The target is a hemerythrin-like domain-containing protein from Dysgonomonadaceae.

Target sequence: MNQNRYKLDDVDYLPFMFGIEKIDSDHRHLIGIFNRMSEKADQEESTDFIKIIDELEKYSNFHFANEETLMKKANFDEIEEHVIQHQIFRQKINDFKTSIQFGSSTLEVEIVVFLRKWLLKHIIECDAKYVSSIKEYLNREEKNNLL

Starting minibinder: MSEKERKEAERELKFVEEMIDRLLEELQELLNRGAPKEAINSTIFEAIYYAREKEALKKILRNN

The two are predicted to dock like this:
């Protein structure tokens, strides 16, 4: 029996329960970044925290671009509202990075809690809305062999 | 769908929304104290379950 008998990192794990490999993989990576942010905030290692929030910013932008591409190809009808939520998140990260840069390091735990909750709620609720549309698109693409 | 069935679905939707909010609060607490990954993943899995129930209920209400 595999030591990872509760292998929730694959199809059965958290946001990748959607069954969209590209998106599910992105979500697993984002959760890993948030876990490391929490560890560094608790350890008060400001240099490492700044590096991890930069990593979060870069990967979330990558992930959002992947989602927006798929939503566009699938003609998801709420894409404009979804993109606005992505823009709000980007702005929050930028605001927090600015606050840390100007010496507000005592807010690191509060930053982790806010961003993690926002992203998790966004994945669980907002991203779920596009699942059927994207799956229908991907099924049509596979049947038609257009690529 | 009857008016009674619609009202029942609306109550279920509200309960499911409340369950999601509670699970997200629990998830944050688990993460803040560094709980084992199994406990964290179990809580997230439950939140996804209810998020899917929420979407199903919204589709029923929207289509009727």
């Amino acid at each position: 029996m595999n030591q990872n008998r509760y292998k929730l990192d694959d199809v059965d794990y958290l946001p990748f329960m959607f069954g969209i490999e590209k998106i599910d993989s992105d979500h697993r990576h984002l959760i890993g970044i948030f876990n490391r942010m929490s560890e560094k905030a608790d350890q008060e290692e400001s240099t490492d925290f700044i590096k991890i929030i930069d990593e979060l910013e870069k990967y979330s932008n990558f992930h959002f671009a992947n989602e927006e591409t798929l939503m566009k190809k699938a003609n998801f009808d709420e894409i404009e509202e979804h993109v606005i939520q992505h823009q709000i998140f980007r702005q929050k990260i930028n605001d927090f990075k600015t606050s840390i840069q100007f010496g507000s390091s005592t807010l690191e735990v509060e930053i982790v809690v806010f961003l993690r909750k926002w992203l998790l709620k966004h994945i669980i609720e907002c991203d779920a809305k596009y699942v059927s549309s994207i799956k229908e698109y991907l099924n049509r693409e596979e049947k038609n062999n257009l690529l | 769908m009857s008016e009674k069935e619609r009202k029942e679905a609306e109550r279920e939707l509200k309960f499911v929304e409340e369950m999601i909010d509670r699970l997200l609060e629990e998830l944050q607490e688990l993460l803040n104290r560094g709980a084992p990954k199994e406990a964290i993943n179990s809580t997230i899995f439950e939140a996804i379950y209810y998020a899917r129930e929420k979407e199903a209920l919204k589709k029923i209400l929207r289509n009727n």

Every complex here is a prediction, and every effect on binding is judged from those computed structures, not measured.

We begin with L24G, in the binder's first helix. The starting design has no reliable placement on the target, so we cannot say what L24 touches. The variant scores below the start. It too lacks a settled position, leaving no contacts to explain the result, although glycine generally destabilizes a helix.

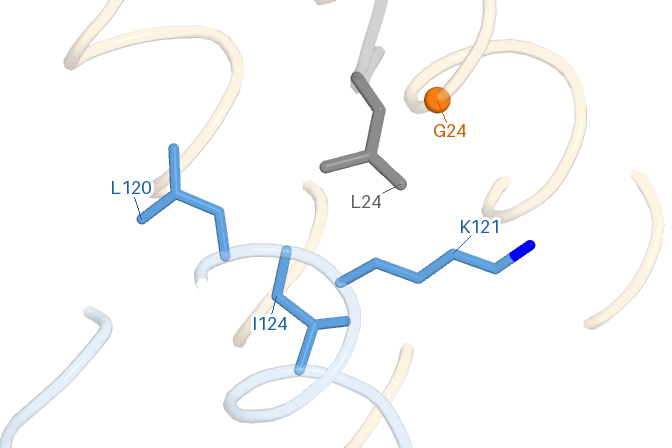
L24G beside target L120, K121 and I124, with the old side chain in gray, the new one in orange and the target's residues in blue. Here and below, any dashes link polar atoms that lie close in one sampled model; some don't hold up in repeat predictions, and the text doesn't count them.

Next come E25W and L31H in the first helix, with E38L in the second, again with no trustworthy contacts for the old residues. The modelled interaction gets weaker. The placement remains uncertain, and we cannot tell which mutation is responsible.

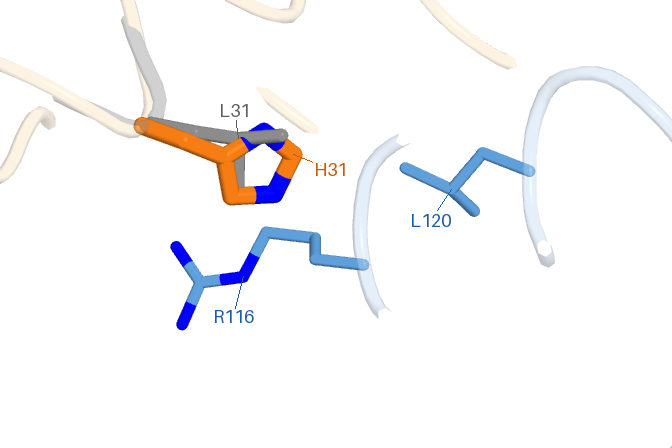
L31H with target R116 and L120, the old binder laid onto the new pose.

F45R replaces an aromatic ring in the second helix, whose partners are likewise unknown, with a long, positively charged side chain. This variant is predicted to bind more tightly and becomes the running best. The binder now has a definable position, yet R45 makes no consistent contact with the target. Perhaps removing a hydrophobic ring discourages competing placements, but the contacts themselves give no explanation.

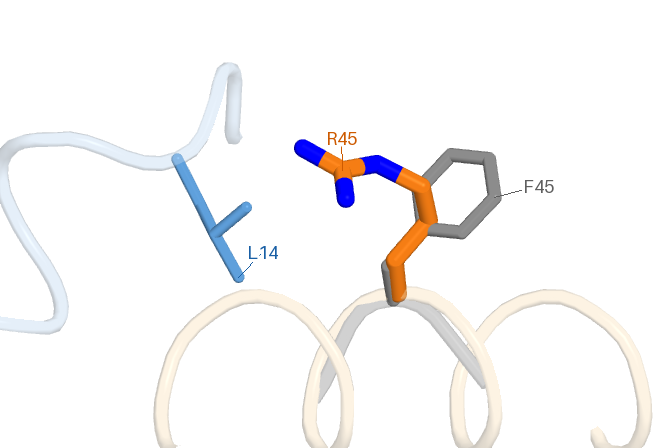
F45R with target L14, the old binder laid onto the new pose.

Near the binder's C-terminus we try R62F, where the arginine forms salt bridges with target D77 and E78. The variant scores below the running best. F62 finds no stable partner, and the likely cost is the lost charge pairing, which a neutral ring cannot supply.

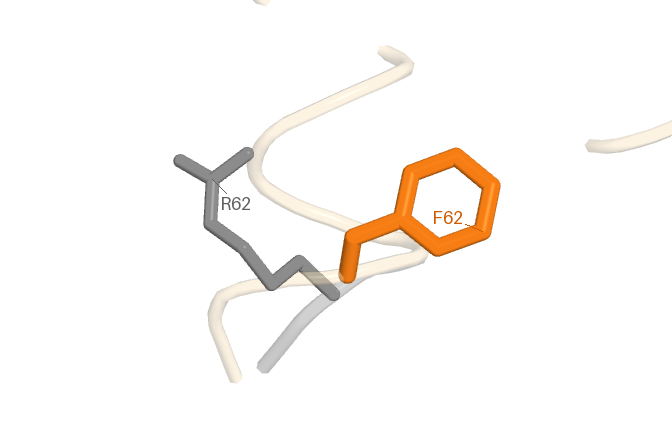
R62F, the old binder laid onto the new pose, with no target residue near enough to draw.

Now we make E25D, N41H, I44M and I48Q together. Binder E25 pairs with target K117, N41 grazes target Y13, I44 lies against target F16, and I48 against target I124. The modelled interaction gets stronger, and all of these mutations carry forward.

D25 keeps the salt bridge and also nestles against target K117. H41 rests on target D12 and P15 and hydrogen bonds to the backbone of D12. M44 spreads across target Y13, P15 and F16, while Q48 touches target P15, F16 and I124 and hydrogen bonds to the backbone of P15. Elsewhere, binder D21 and K54 settle against target K117 and E125 respectively, though binder L27 and A47 leave target L120 and I124. The gain plausibly comes from a flexible methionine covering a hydrophobic patch, flanked by polar groups that grip exposed backbone, but no single mutation can take the credit.

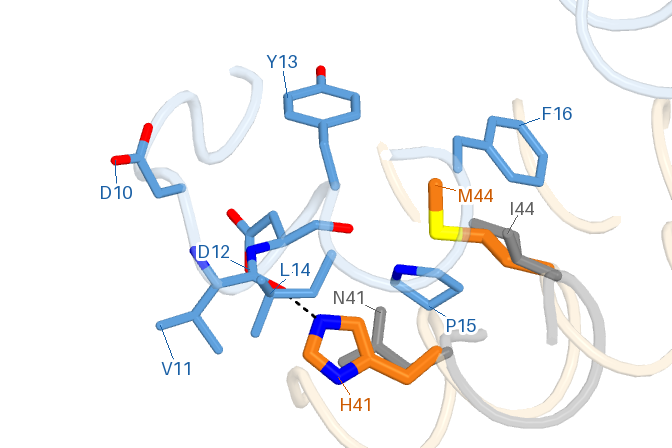
I44M and N41H with the target stretch from D10 to F16.

The next variant combines D21E, L27K, Q28E and K37M. Binder D21 lies along target K117 and pairs with K121, L27 touches target F16, and K37 rests on target D12. Binder Q28 contacts target V113, R116 and K117, hydrogen bonding to R116 and to the backbone of V113. The variant is predicted to bind far more weakly, and its placement becomes unreliable. One suspect is the lysine at 27, a charge introduced where leucine met an aromatic ring.

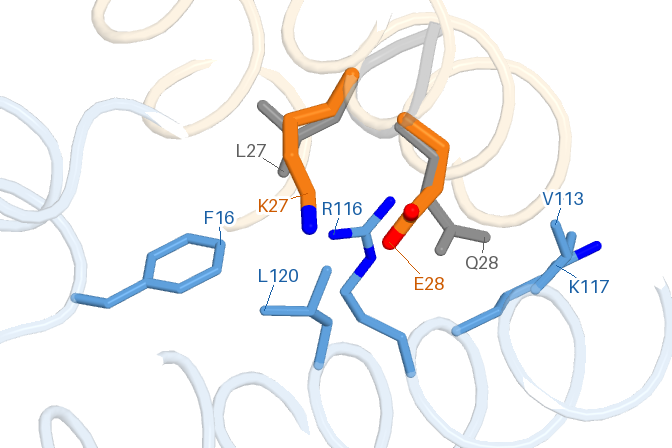
Q28E and L27K with target F16, V113, R116, K117 and L120, the variant laid onto the earlier design's pose.

Consider L24I, D25L, L27M and R45Y. Binder L24 sits among target K117, K121 and I124, D25 pairs with target K117, L27 meets target F16, and R45 now leans on target P15. This combination scores far below the running best. I24 retains only target K121, L25 merely brushes target K117, M27 shifts to target L120, and Y45 has no lasting contact. Binder Q48 also comes away from target P15. The new residues are all fairly hydrophobic, but they probably fit less well, and leucine cannot replace a salt bridge.

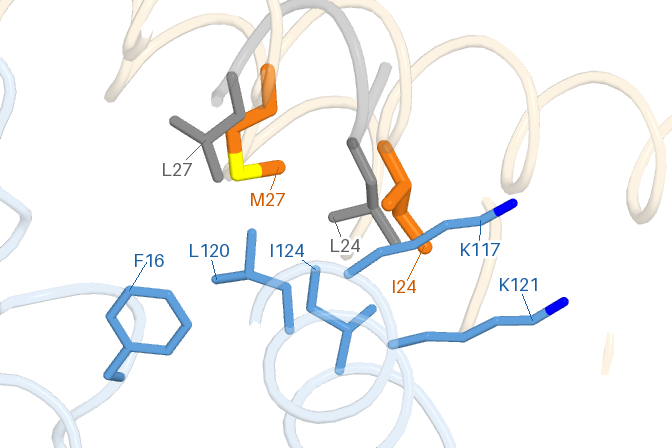
L24I and L27M with target F16, K117, L120, K121 and I124.

We turn to Q28E, L31F, R45A and E55K. Binder Q28 holds its hydrogen bonds to target V113 and R116, L31 skims target Y6 and Y13, R45 touches target P15, and E55 pairs with target K129 while lying near the like-charged E78. The modelled interaction gets much weaker. E28 gains a salt bridge to target R116 but drops the backbone hydrogen bond, F31 lies against that same arginine, and A45 loses contact. K55 still touches target K129, now positive against positive. That reversal may contribute, as may the loss of binder D21's salt bridge to target K121.

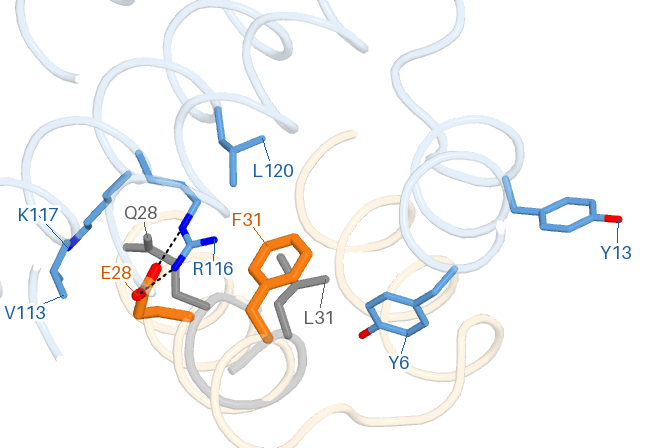
Q28E and L31F with target Y6, Y13, V113, R116, K117 and L120.

Q28W changes only the glutamine that contacts target V113, R116 and K117. The variant is predicted to bind much more weakly. W28 lies against target R116 and L120, but the glutamine's hydrogen bonds disappear. So do those from binder N32 to target R116 and from binder H41 to the backbone of target D12, and binder M44 leaves target Y13. With losses on both helices, the likely explanation is that the bulky ring pushes the binder out of position.

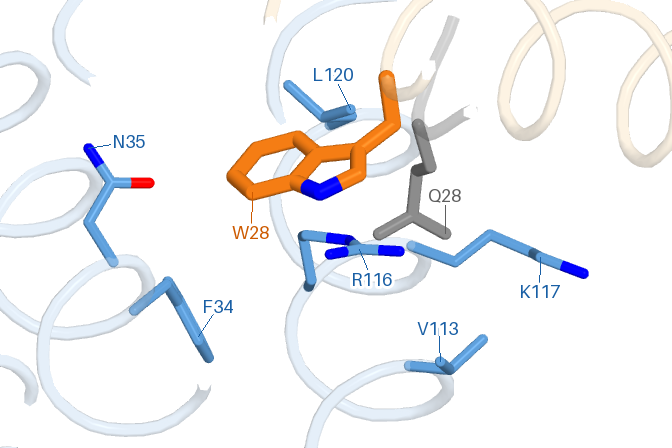
Q28W with target F34, N35, V113, R116, K117 and L120.

E46K reverses the charge of a second-helix residue that has no regular partner on the target. Predicted binding is essentially unchanged, and we keep E46. The lysine finds no partner either, which suggests a position outside the interface. Binder D21 and K37 lose their contacts in this model, so those may be less than essential.

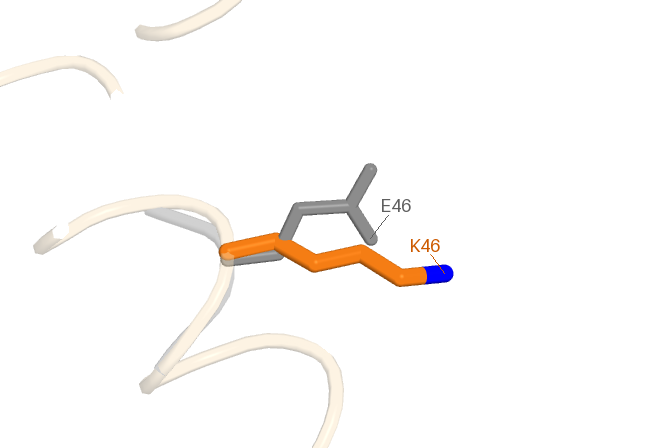
E46K, with no target residue close enough to be shown.

Then we take L24F, D25N, K37R and M44L. Binder L24 contacts target K117, K121 and I124, D25 pairs with target K117, K37 touches target D12, and M44 covers target Y13, P15 and F16. The variant scores far below the running best, with no dependable placement. The mutations look conservative, but they add bulk at 24, remove a charge at 25 and introduce branching at 44, any of which could spoil a close fit.

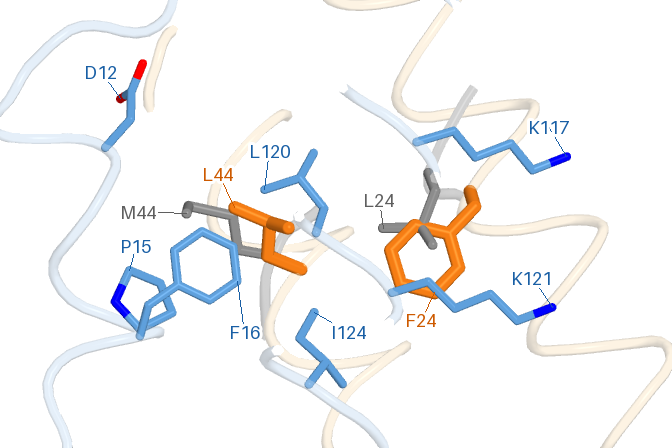
L24F and M44L with target D12, P15, F16, K117, L120, K121 and I124.

In L27V, K37R, I40Y and K54Y, the outgoing L27 touches target F16, K37 rests on target D12, and I40 only grazes D12. Binder K54 pairs with target E125, close to the like-charged K121. The modelled interaction gets far weaker, and the binder again has no clear position. Valine's shorter reach and tyrosine's inability to form the salt bridge at 54 are possible causes that we cannot separate.

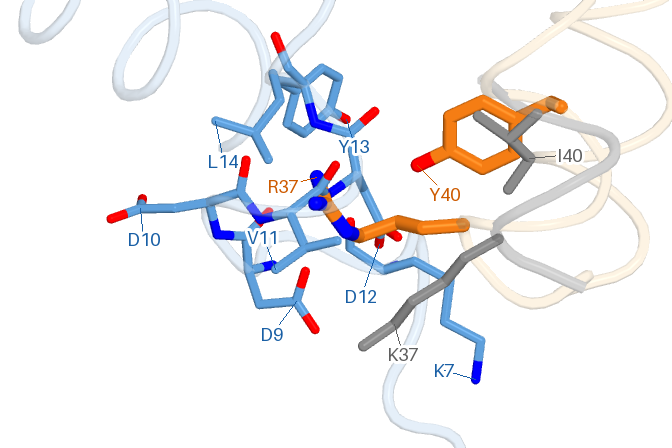
K37R and I40Y with target K7 and D9 through L14, the variant laid onto the earlier design's pose.

Now come D21L, L24I, K37I and A47L. Binder D21 contacts target K117 and K121, L24 contacts both of those and I124, K37 lies on target D12, and A47 just reaches target I124. This variant is predicted to bind far more weakly and cannot be placed with confidence. Hydrophobic replacements at 21 and 37 may suit their charged neighbours poorly. Isoleucine at 24 also recurs in a large decline, though it is never tested alone.

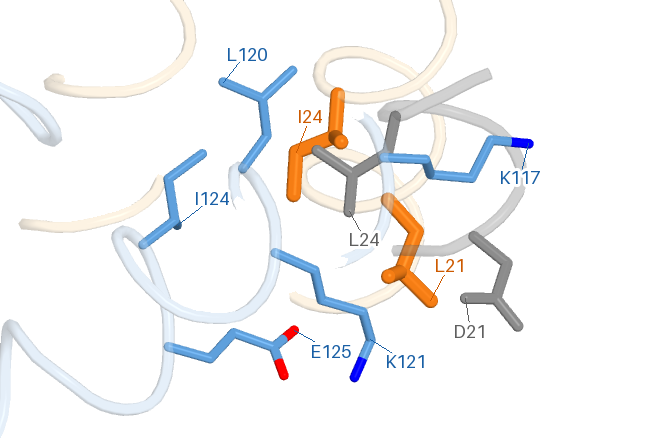
L24I and D21L with target K117, L120, K121, I124 and E125.

Next we combine Q28G, N32D and A39E. Binder Q28 hydrogen bonds to target V113 and R116, N32 also hydrogen bonds to R116, and A39 makes no persistent contact. The variant scores above the running best and replaces it, bringing all of its mutations along.

G28 hydrogen bonds to target R116 through its own backbone, D32 forms a salt bridge with that arginine, and E39 stays clear of the target. Binder L27 regains target L120. Glycine may let the helix approach more closely, which would fit the poor result with tryptophan, and it shows that the glutamine's side-chain bonds are dispensable in this setting. The new charge pair could equally explain the gain.

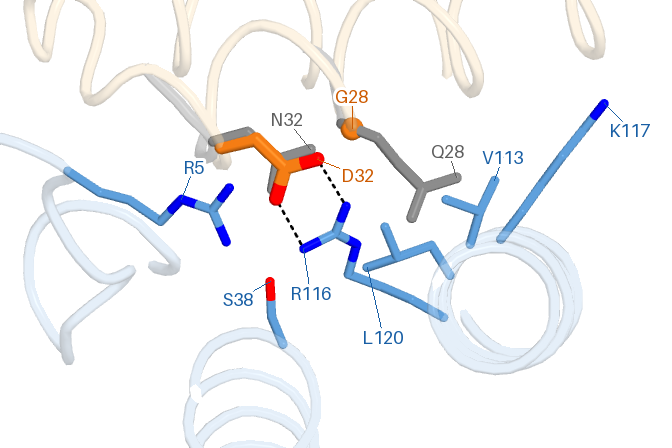
Q28G and N32D with target R5, S38, V113, R116, K117 and L120.

L27N puts a small polar amide in place of the leucine that now spans target F16 and L120. The modelled interaction gets weaker. N27 loses target F16 and scarcely reaches L120, and binder G28 loses its hydrogen bond. New contacts from binder L31 to target R116 and from binder K37 to target D9 do not compensate. This site probably needs a hydrophobic side chain of leucine's shape, since the variants containing methionine, valine and lysine also score lower.

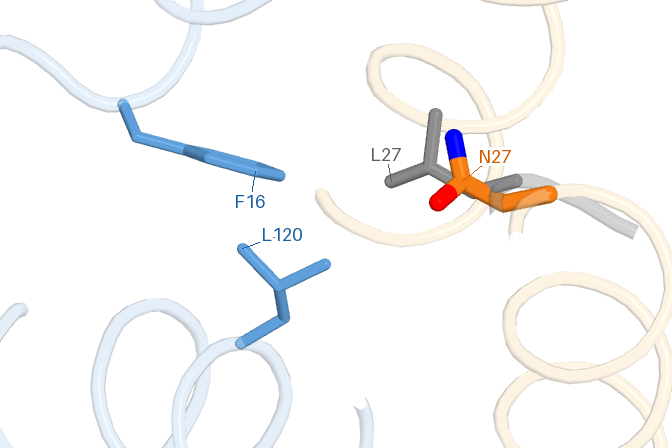
L27N with target F16 and L120.

We also try S42A, M44I and E55A. Binder S42 has no steady partner, M44 lies on target P15 and F16, and E55 pairs with target K129 near E78. The variant is predicted to bind more weakly. A42 stays out of contact and I44 keeps both of methionine's partners, but A55 only brushes target K129. Binder A51 gains target E125, while binder D21, L24 and L27 lose target K121, I124 and F16 respectively. The missing salt bridge at 55 and a shifted fit around isoleucine are both plausible reasons.

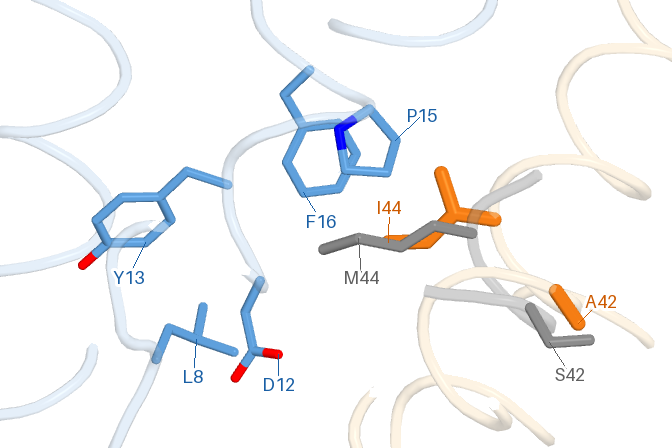
M44I and S42A with target L8, D12, Y13, P15 and F16.

The best design overall therefore carries E25D, Q28G, N32D, A39E, N41H, I44M, F45R and I48Q. It scores far above the start, and its interface is predicted with confidence.

Final minibinder: MSEKERKEAERELKFVEEMIDRLLDELGELLDRGAPKEEIHSTMREAQYYAREKEALKKILRNN

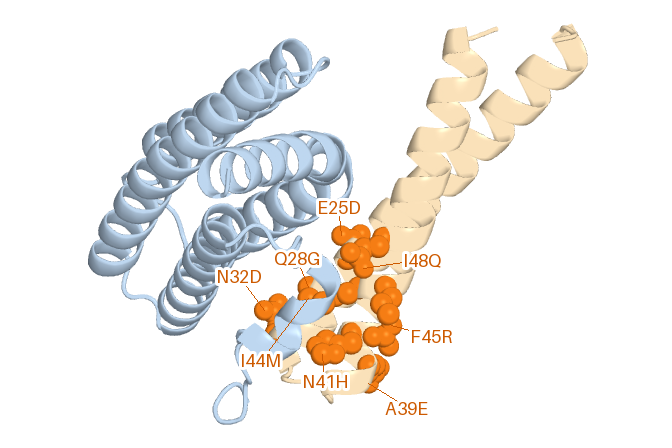
The whole final complex, with the target in pale blue, the binder in pale orange and the side chains that differ from the start as orange spheres.

So what does this target want? The predictions favor hydrophobic coverage of its P15, F16, L120 and I124, supplied by binder L24, L27, M44 and A51. Beside that patch, they favor hydrogen-bonding side chains, binder H41 and Q48, that reach the backbone of target D12 and P15. Around the edge they favor complementary charges: binder D21, D25 and D32 facing target K121, K117 and R116, and binder K54 and E55 facing target E125 and K129. Glycine at binder position 28 goes well with aspartate at 32, and arginine is preferred to phenylalanine at 45, for reasons the contacts leave open.

The clearest things to avoid, each tested alone, are a bulky ring at binder position 28, a small polar residue at 27 and phenylalanine in place of R62. Evidence from combined mutations is less specific, but the predictions also disfavor reshaping L24 or M44 and giving up the binder's salt bridges for extra hydrophobic surface.